Biochemist: How does this 93-residue minibinder sit on its target, 1-acyl-sn-glycerol-3-phosphate acyltransferase?

Target: MKAIVQTIRGGIASALWLMGAPFITTWAAFTTQTRDSACALVGAHFRRFLRRCRIEVKIDGTPPPEGTGAIVCYNESSFADVAAFGMIMWDYVDRVAAADLYAFLPFGRRLARKAQIEMVPRGNRNGTDELIERIVGKVQGGERMAWGGEGHLVGIDGVGHFKRGACIVAIRAQVPIVPVTYYGGHKAMPFPTVRARPGTIHVRFGTPISTVGLTEDDARDLADKVQAIVSQTYEEMRHEAGDA

Starting design: MSLSAKGLRVRAFAKRFNLTFEMYIHLLIGAMLYLFAKMSGSKKMKKAALRFLDYIRRKFAGNKSRFFDALVDRLTKTLEDDDDDDDDDDDDN

Predicted complex (target, then binder):
């Protein structure tokens, strides 16, 4: 009975999010004048989704400062984590890396350009090197950029394997990489279901890791270090939440 | 909601797209499966999404909605194109 009600709630919230996405994309693409206003509309759409699911988001730790450049590298396990990211992260970064999820949305590329969403393909495709060089230039210029460590939704109550992409960009730009840990999304909305369990997603900004003196040969080791920090923080947050 | 003018606009809109409620619900499920497959990168979920998209293409074969057909085809093609470039560049080292 409880599981059925939670699935109906999450299913309705998901359906409303899907139905609204084309309108929000079009509205943001044509009516907003700034990145911040476009991102506010996107964030509000995700906030409504989480509210309908009865999922709260709590943030702690010190976000990276404006103007100095940084890569924010984070985990994500379920769609609730994606929604939490989409609700809050725009205030703490200037640019985000995302898979090309917007292929079915009208004017998705126009919105992505305005919101500074970089559609980075999984794997190495033609043109990826030019995209990466442009991104490095933006981050060298002082932008903070969010980049998922796992590169996909892992669907577990834990932290998956971190790829090198975020670390390569951080190393080339010679900026710190900031581990960010999302805890509680898979428990609230087990991937790949739409079941919505009331709860809280906790987001913690970790201590920046310097890339000074690192080369791209160090990217695997750096990614393992970021993964280890995010994994340790994830388990600390599990204990703090009383979920041990 | 008793406004007949709103009812007429909804009928005109639905008629333009030639969608039944059943077709619409199946499109929503297909879109969600598409998103889950894209976000996870999972070959298993990709196969499940493609099977469902093919299922609804067959279930509603002969429908008169070009919008339905175009959207199902777009979601299918986008998922298949991910497979066609599957050099696994997942940098595990």

Structural biologist: Every structure and change in binding here is a prediction, not a measurement. The binder's second helix lies along a largely hydrophobic surface. Its Y24, L28, A31 and M32 cover the target helix around L18 and M19, while its Y34 and L35 meet target F104. Binder M39 reaches target F79, L101 and L153, and binder F36, S40 and M45 gather around target F191. The fourth helix touches target A103 and F104, and an acidic tail pairs with target K163 and R164.

Biochemist: What happens to binding when the binder carries A31R+D91Q?

Structural biologist: It is predicted to deteriorate sharply against the parent, meaning the best design so far, and no reliable pose emerges. Binder A31 sits against target L18, where a long, charged arginine may not fit. Glutamine at binder 91 also gives up the charge that pairs with target R164. Either substitution could be responsible.

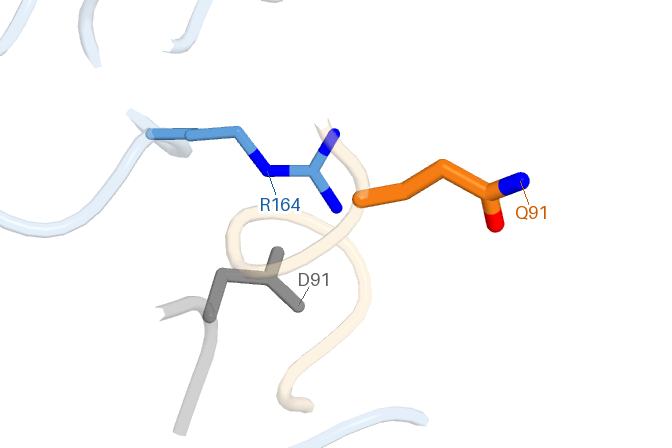
D91Q overlaid on the parent's pose near target R164, with the old side chain gray, the new one orange and the target blue. Dashes in these pictures mark polar contacts in a single prediction; the text counts only contacts that most of the models share.

Biochemist: Should I expect M45A to leave binding intact, or change it?

Structural biologist: Expect a large change for the worse. In the parent, M45 reaches from the third helix to target F191 and P192. The variant has no dependable placement, plausibly because alanine is too short to cover those rings.

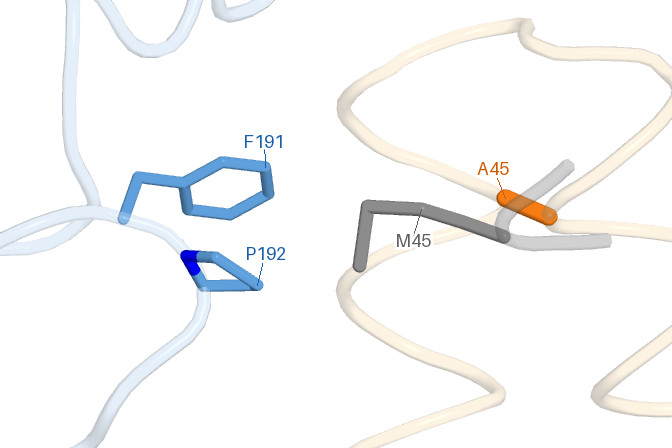
M45A overlaid on the parent's pose, with target F191 and P192.

Biochemist: How does F36W+S40D+D89S look for binding?

Structural biologist: Very poor: predicted binding falls steeply, and the pose is uncertain. Binder F36 and S40 both lean on target F191, so a larger ring could crowd that spot, and aspartate would bring charge against it. Binder D89 only grazes the target loop around N124, but this trial cannot separate the effects.

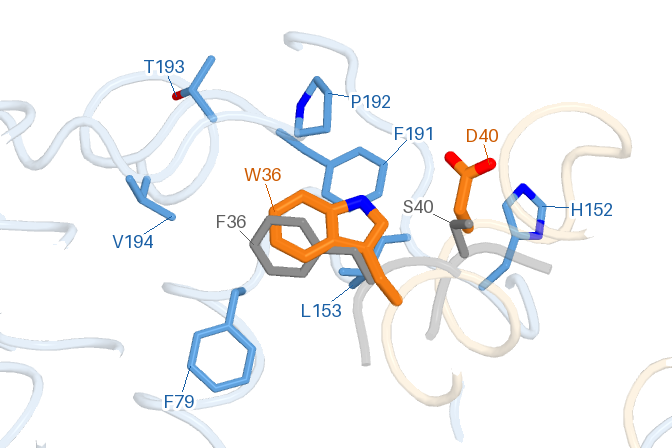
F36W+S40D among target residues including F79, L153, F191 and P192.

Biochemist: Is binding lost with L35F+D89E?

Structural biologist: Yes, predicted binding declines, with no trustworthy pose. Binder L35 touches target F104, and a rigid phenylalanine may fit there less easily. D89E keeps its charge at the fringe of the interface, though it cannot be ruled out.

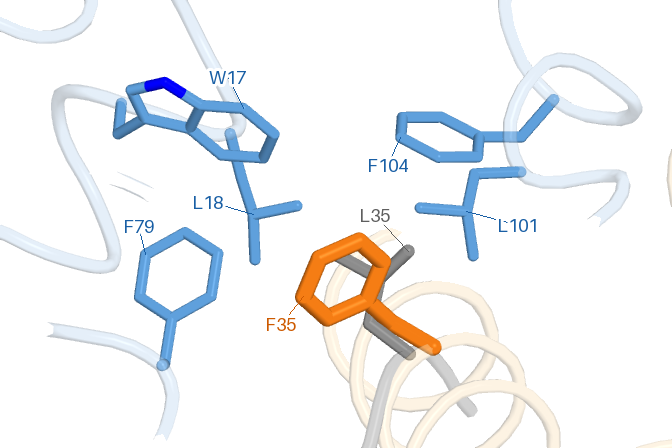
L35F with target W17, L18, F79, L101 and F104.

Biochemist: Does S40P undermine what the parent already does well?

Structural biologist: Yes, severely, in the prediction, and no convincing complex forms. Binder S40 lies against target F191 at the end of the second helix. Proline lacks an amide hydrogen and restricts the backbone, so it may distort the turn where binder K38 and M39 hydrogen-bond to the target.

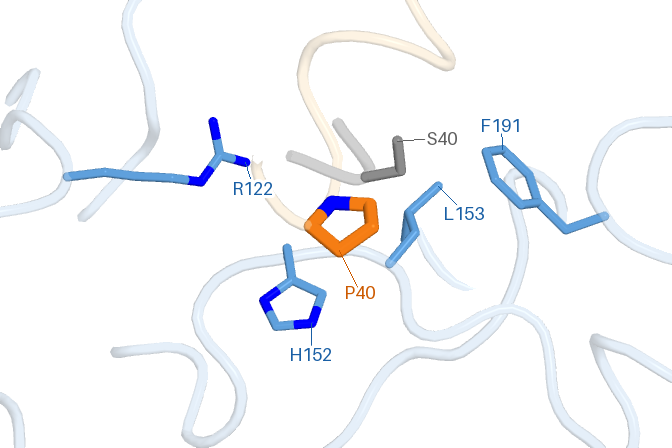
S40P overlaid on the parent's pose, with target R122, H152, L153 and F191.

Biochemist: What does M39W do to binding?

Structural biologist: Computed binding deteriorates greatly, leaving the pose unresolved. Binder M39 nestles among target F79, L101 and L153 while its backbone hydrogen-bonds to target R122 and L153. Tryptophan is probably too bulky to enter that pocket and keep those bonds.

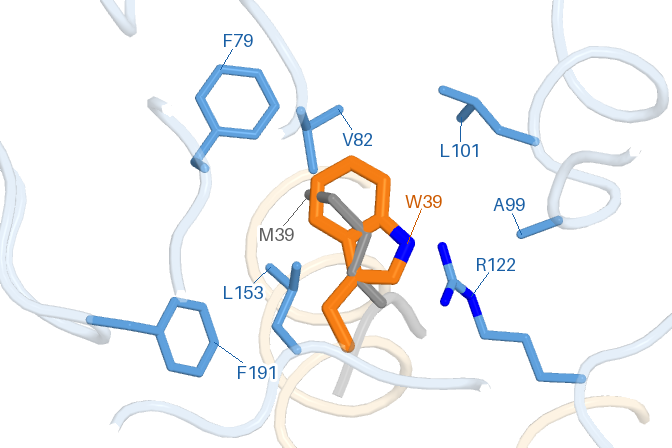
M39W with target residues including F79, L101, R122 and L153.

Biochemist: Would S40P+D90S+D91L leave binding intact, or change it?

Structural biologist: Change it, much for the worse, with no reliable pose predicted. Binder D90 and D91 lose the charges that pair with target K163 and R164. Since S40P alone is already very damaging, this says little about the tail.

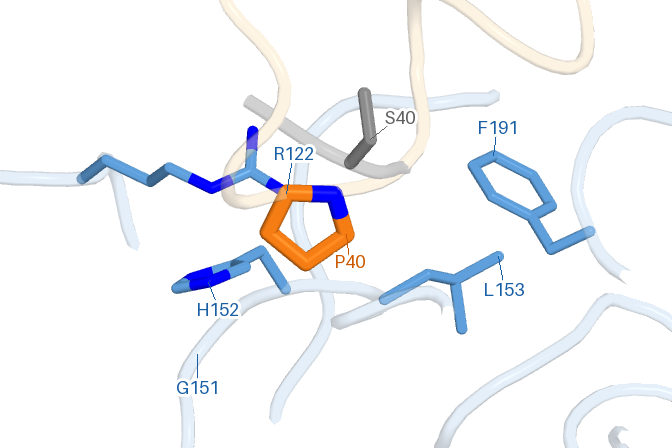
S40P from this variant overlaid on the parent's pose, near target R122, L153 and F191.

Biochemist: How does M39L look?

Structural biologist: Promising: predicted binding improves, and this becomes the parent. Leucine keeps the contacts with target F79 and L153 and the backbone hydrogen bonds, while letting go of target L101. Binder L35 trades target F104 for F79, and binder D91 loses its salt bridge to target R164. A compact, less flexible hydrophobic side chain seems to suit this pocket.

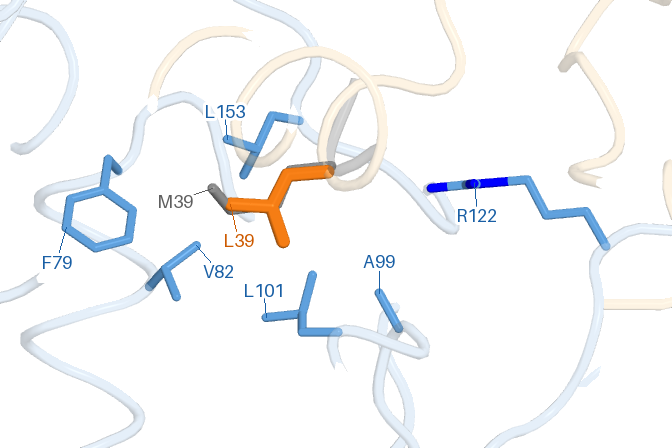
M39L with target F79, V82, A99, L101, R122 and L153.

Biochemist: Is binding lost with L35E+D85Q+D91M?

Structural biologist: Yes, it drops heavily in the prediction, and the binder's placement is unclear. Binder L35 now rests on target F79 and L101, whereas binder D85 only brushes target R122 and binder D91 has no stable partner. Burying glutamate's charge is the likeliest cause, though it isn't isolated.

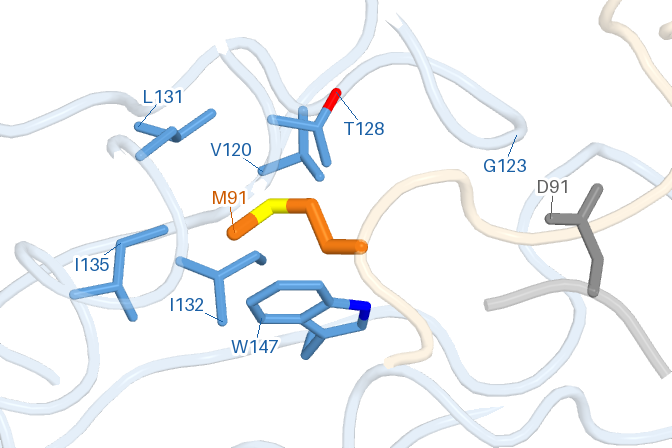
D91M overlaid on the parent's pose, with target residues including V120, I132 and W147.

Biochemist: Does Y24F+L71I undermine the parent's strengths?

Structural biologist: No, it is predicted to build on them, and both substitutions carry forward. Binder 24 sheds its hydroxyl and still touches target M19; binder 71 has no lasting target contact before or after. Elsewhere, binder L28, F36 and L39 pick up target L18, T193 and V82 respectively, while binder L35 loses target F79 and binder K38 loses target L101. The helix may settle differently, but neither substitution can claim the credit.

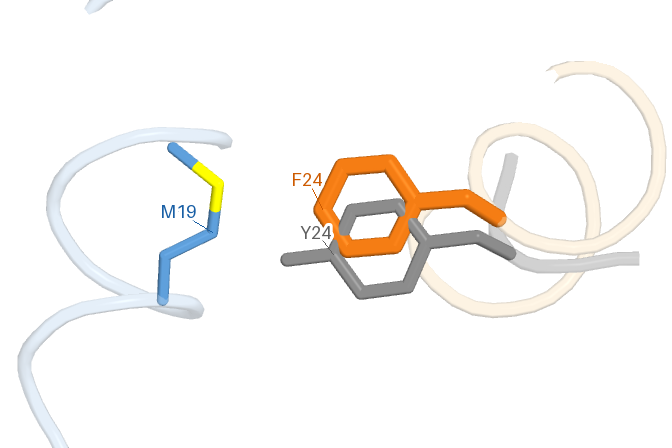
Y24F beside target M19.

Biochemist: What happens when the binder carries M32F?

Structural biologist: Binding is expected to deteriorate. Like methionine, the ring touches target S14 and L18, and it adds target V194. However, binder L28, L35 and L39 lose target L18, W17 and V82 respectively. The stiffer side chain may prop the helix away, gaining locally at its neighbours' expense.

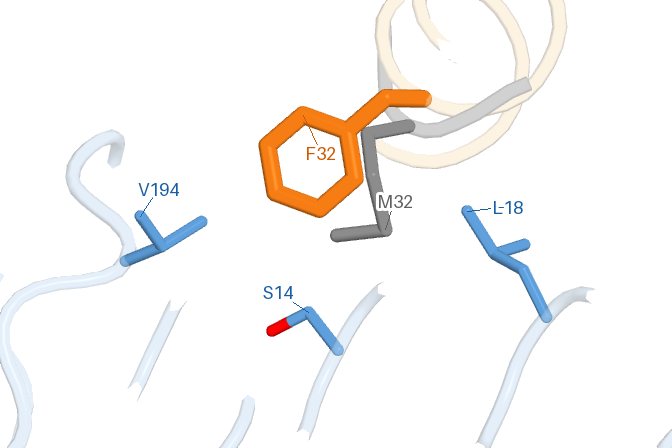
M32F with target S14, L18 and V194.

Biochemist: Should I expect M32E+M45I+R74Q to preserve binding, or change it?

Structural biologist: Expect it to be far worse. Binder E32 keeps target L18 but loses S14, and binder I45 keeps target F191 but loses P192. Binder Q74 still touches target F104, without arginine's hydrogen bonds to the target backbone at A103 and F104. Each substitution gives something up, and placing a charge beside leucine probably adds to the cost.

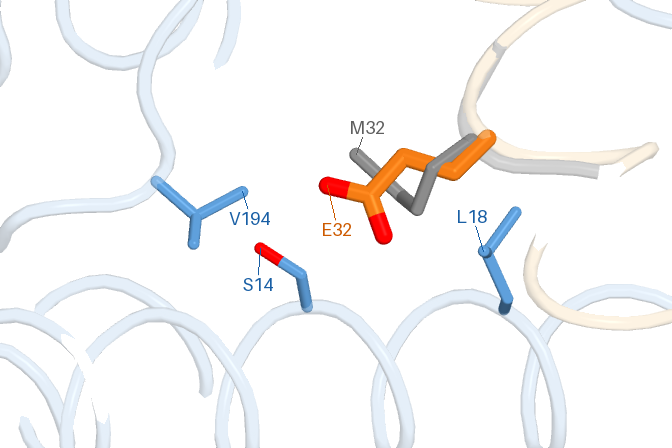
M32E with target S14, L18 and V194.

Biochemist: How does L35I+D85N+D92F look for binding?

Structural biologist: Promising: modelled binding improves, making this the parent. Binder I35 keeps target W17 and L101 and adds F79. Binder 92 exchanges a salt bridge with target R164 for a seat among target I132, W147, G165 and I168, with a backbone hydrogen bond to that glycine. Binder 85 gives up its bonds to target H152 and K163, while binder D84 engages target P121 and R122. Added hydrophobic burial plausibly outweighs the lost charge pairs, though the individual contributions are unknown.

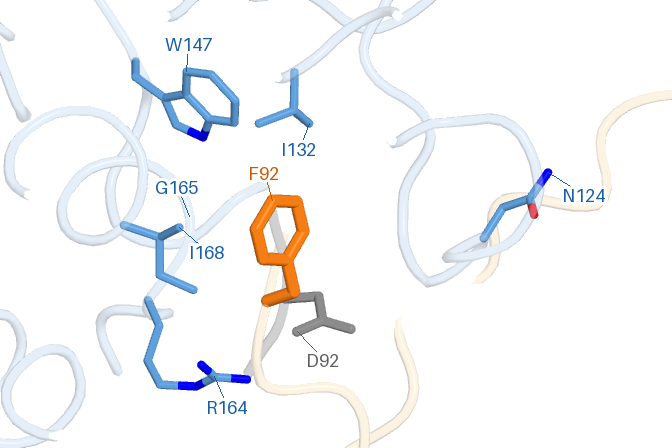
D92F with target N124, I132, W147, R164, G165 and I168.

Biochemist: Is binding lost with M32F+A70M?

Structural biologist: Yes, it is predicted to decline. Binder F32 adds target A15, but binder L28 loses that same residue, and binder I35 and F36 come away from target F79. Binder 70 has no consistent target contact in either form, so suspicion falls mainly on the ring.

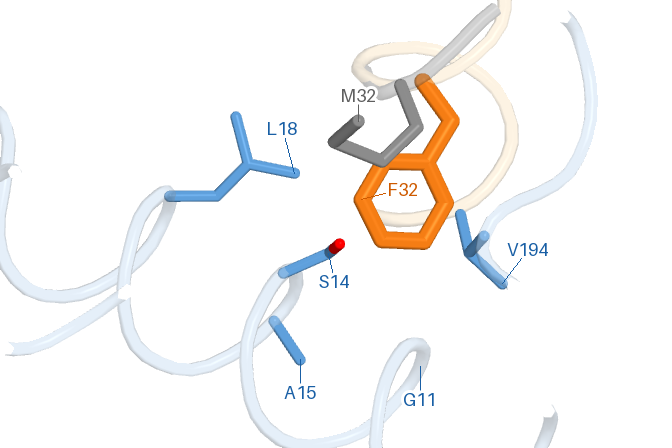
M32F with target G11, S14, A15, L18 and V194.

Biochemist: Does M32F alone undermine this parent?

Structural biologist: Yes, computed binding worsens without A70M too. The ring again adds target A15, and binder D89 gains a salt bridge to target R164, but binder I35, M45 and D84 lose their packing against target F79, P192 and P121 respectively. Methionine's flexibility appears to let the rest of the interface fit.

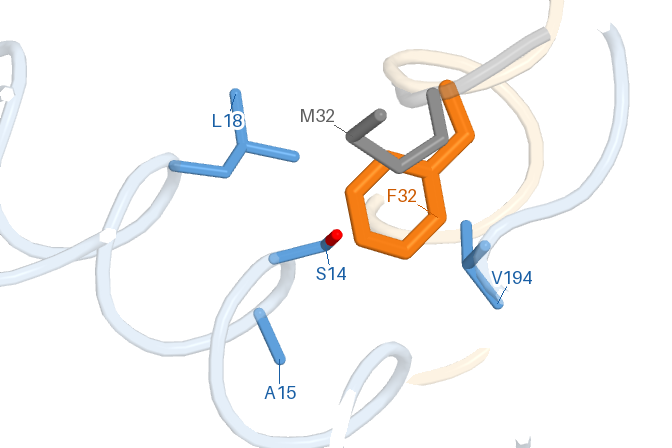
M32F with target S14, A15, L18 and V194.

Biochemist: What happens to binding with I35V+D84G+N93T?

Structural biologist: It is predicted to stay about level, so the parent is kept. Valine reaches the same target W17, F79 and L101 as isoleucine. Binder G84 largely releases target P121 and R122, while binder T93 keeps hydrogen bonds to target P121 and K163 and swaps target V120 and W147 for G123. These positions seem tolerant, unless gains and losses cancel.

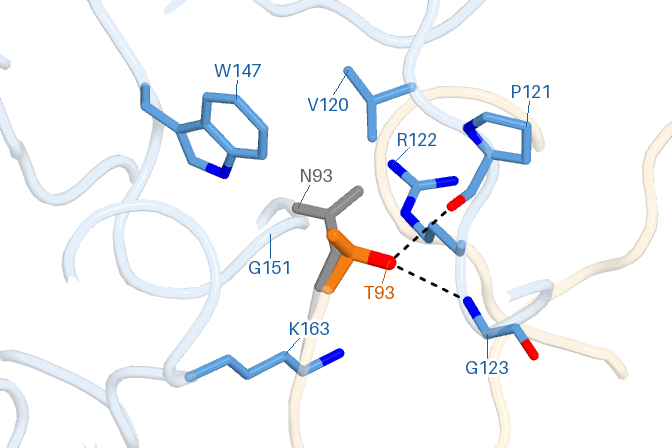
N93T with target residues including P121, G123, W147 and K163.

Biochemist: Should D73N leave binding intact, or change it?

Structural biologist: Leave it essentially intact, by the prediction, and the parent stays. Neither side chain at this fourth-helix position holds the target. Binder D86 loses its packing against target H152 at no evident cost.

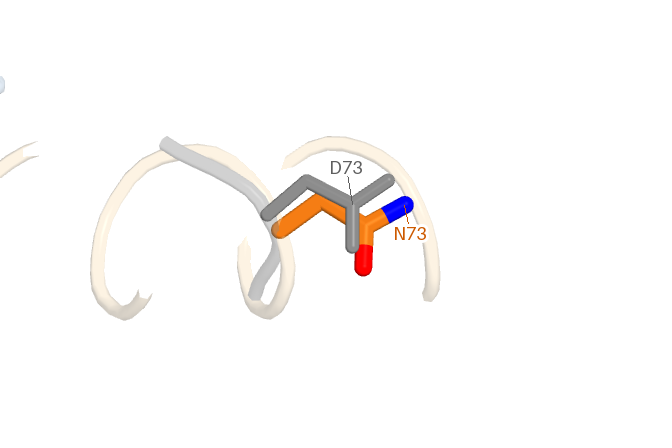
D73N, with no target residue close enough to be drawn.

Biochemist: How does F36K+M45A+N93F look?

Structural biologist: Very poor: predicted binding deteriorates sharply. Binder F36 spans target F79 and the loop from F191 to V194, whereas lysine retains only target P192, and binder A45 loses its hold altogether. Binder F93 trades several hydrogen bonds for packing that includes target I132 and W147, which binder F92 loses, suggesting the rings compete. M45A is harmful alone in the starting design, but all three substitutions may contribute here.

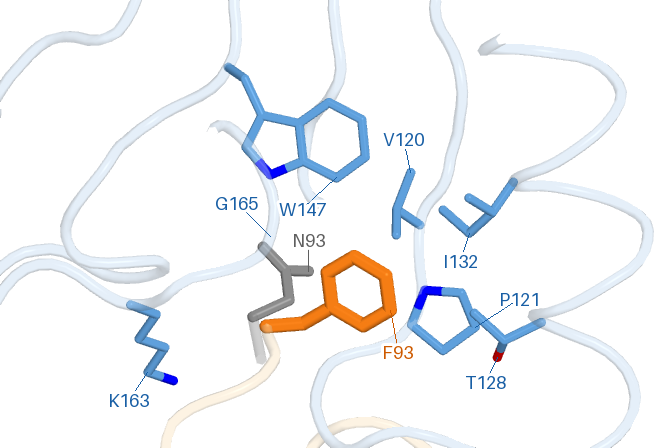
N93F with target residues including V120, T128, I132, W147 and G165.

Biochemist: Which design comes out best overall?

Structural biologist: The one carrying Y24F+L35I+M39L+L71I+D85N+D92F. It is predicted to bind far better than the start, with a confidently modelled interface.

Final design: MSLSAKGLRVRAFAKRFNLTFEMFIHLLIGAMLYIFAKLSGSKKMKKAALRFLDYIRRKFAGNKSRFFDAIVDRLTKTLEDDDDNDDDDDDFN

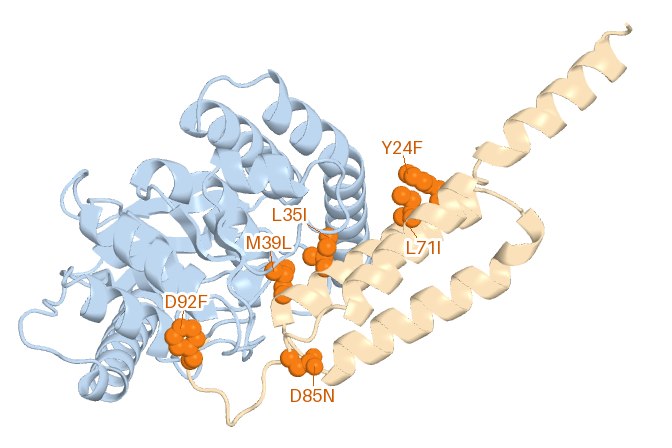
The final complex, with the target pale blue, the binder pale orange and the side chains that differ from the start as orange spheres.

Biochemist: So what does this target want from a binder?

Structural biologist: The predictions favor a hydrophobic helix face with carefully sized side chains. Binder 39 does best with leucine against target F79, V82 and L153, its backbone bonded to target R122 and L153. Binder 35 suits isoleucine, and apparently valine, against target W17, F79 and L101. Along the target helix from S14 to M19, the favored binder residues are F24, L28, a small A31 and a flexible M32. Binder F36 and M45 cover target F191 and P192, and binder R74 bonds to the target backbone at A103 and F104.

In the tail, the best design combines acidic residues facing target K163, R164 and R220 with binder F92 against target I132 and W147, although that ring's benefit is never isolated. The clearest things to avoid in the binder are tryptophan at 39, phenylalanine at 32, proline at 40 and alanine at 45. Every variant that adds charge to the hydrophobic face, at 31, 32, 35, 36 or 40, is also predicted to bind far worse, though always alongside other substitutions.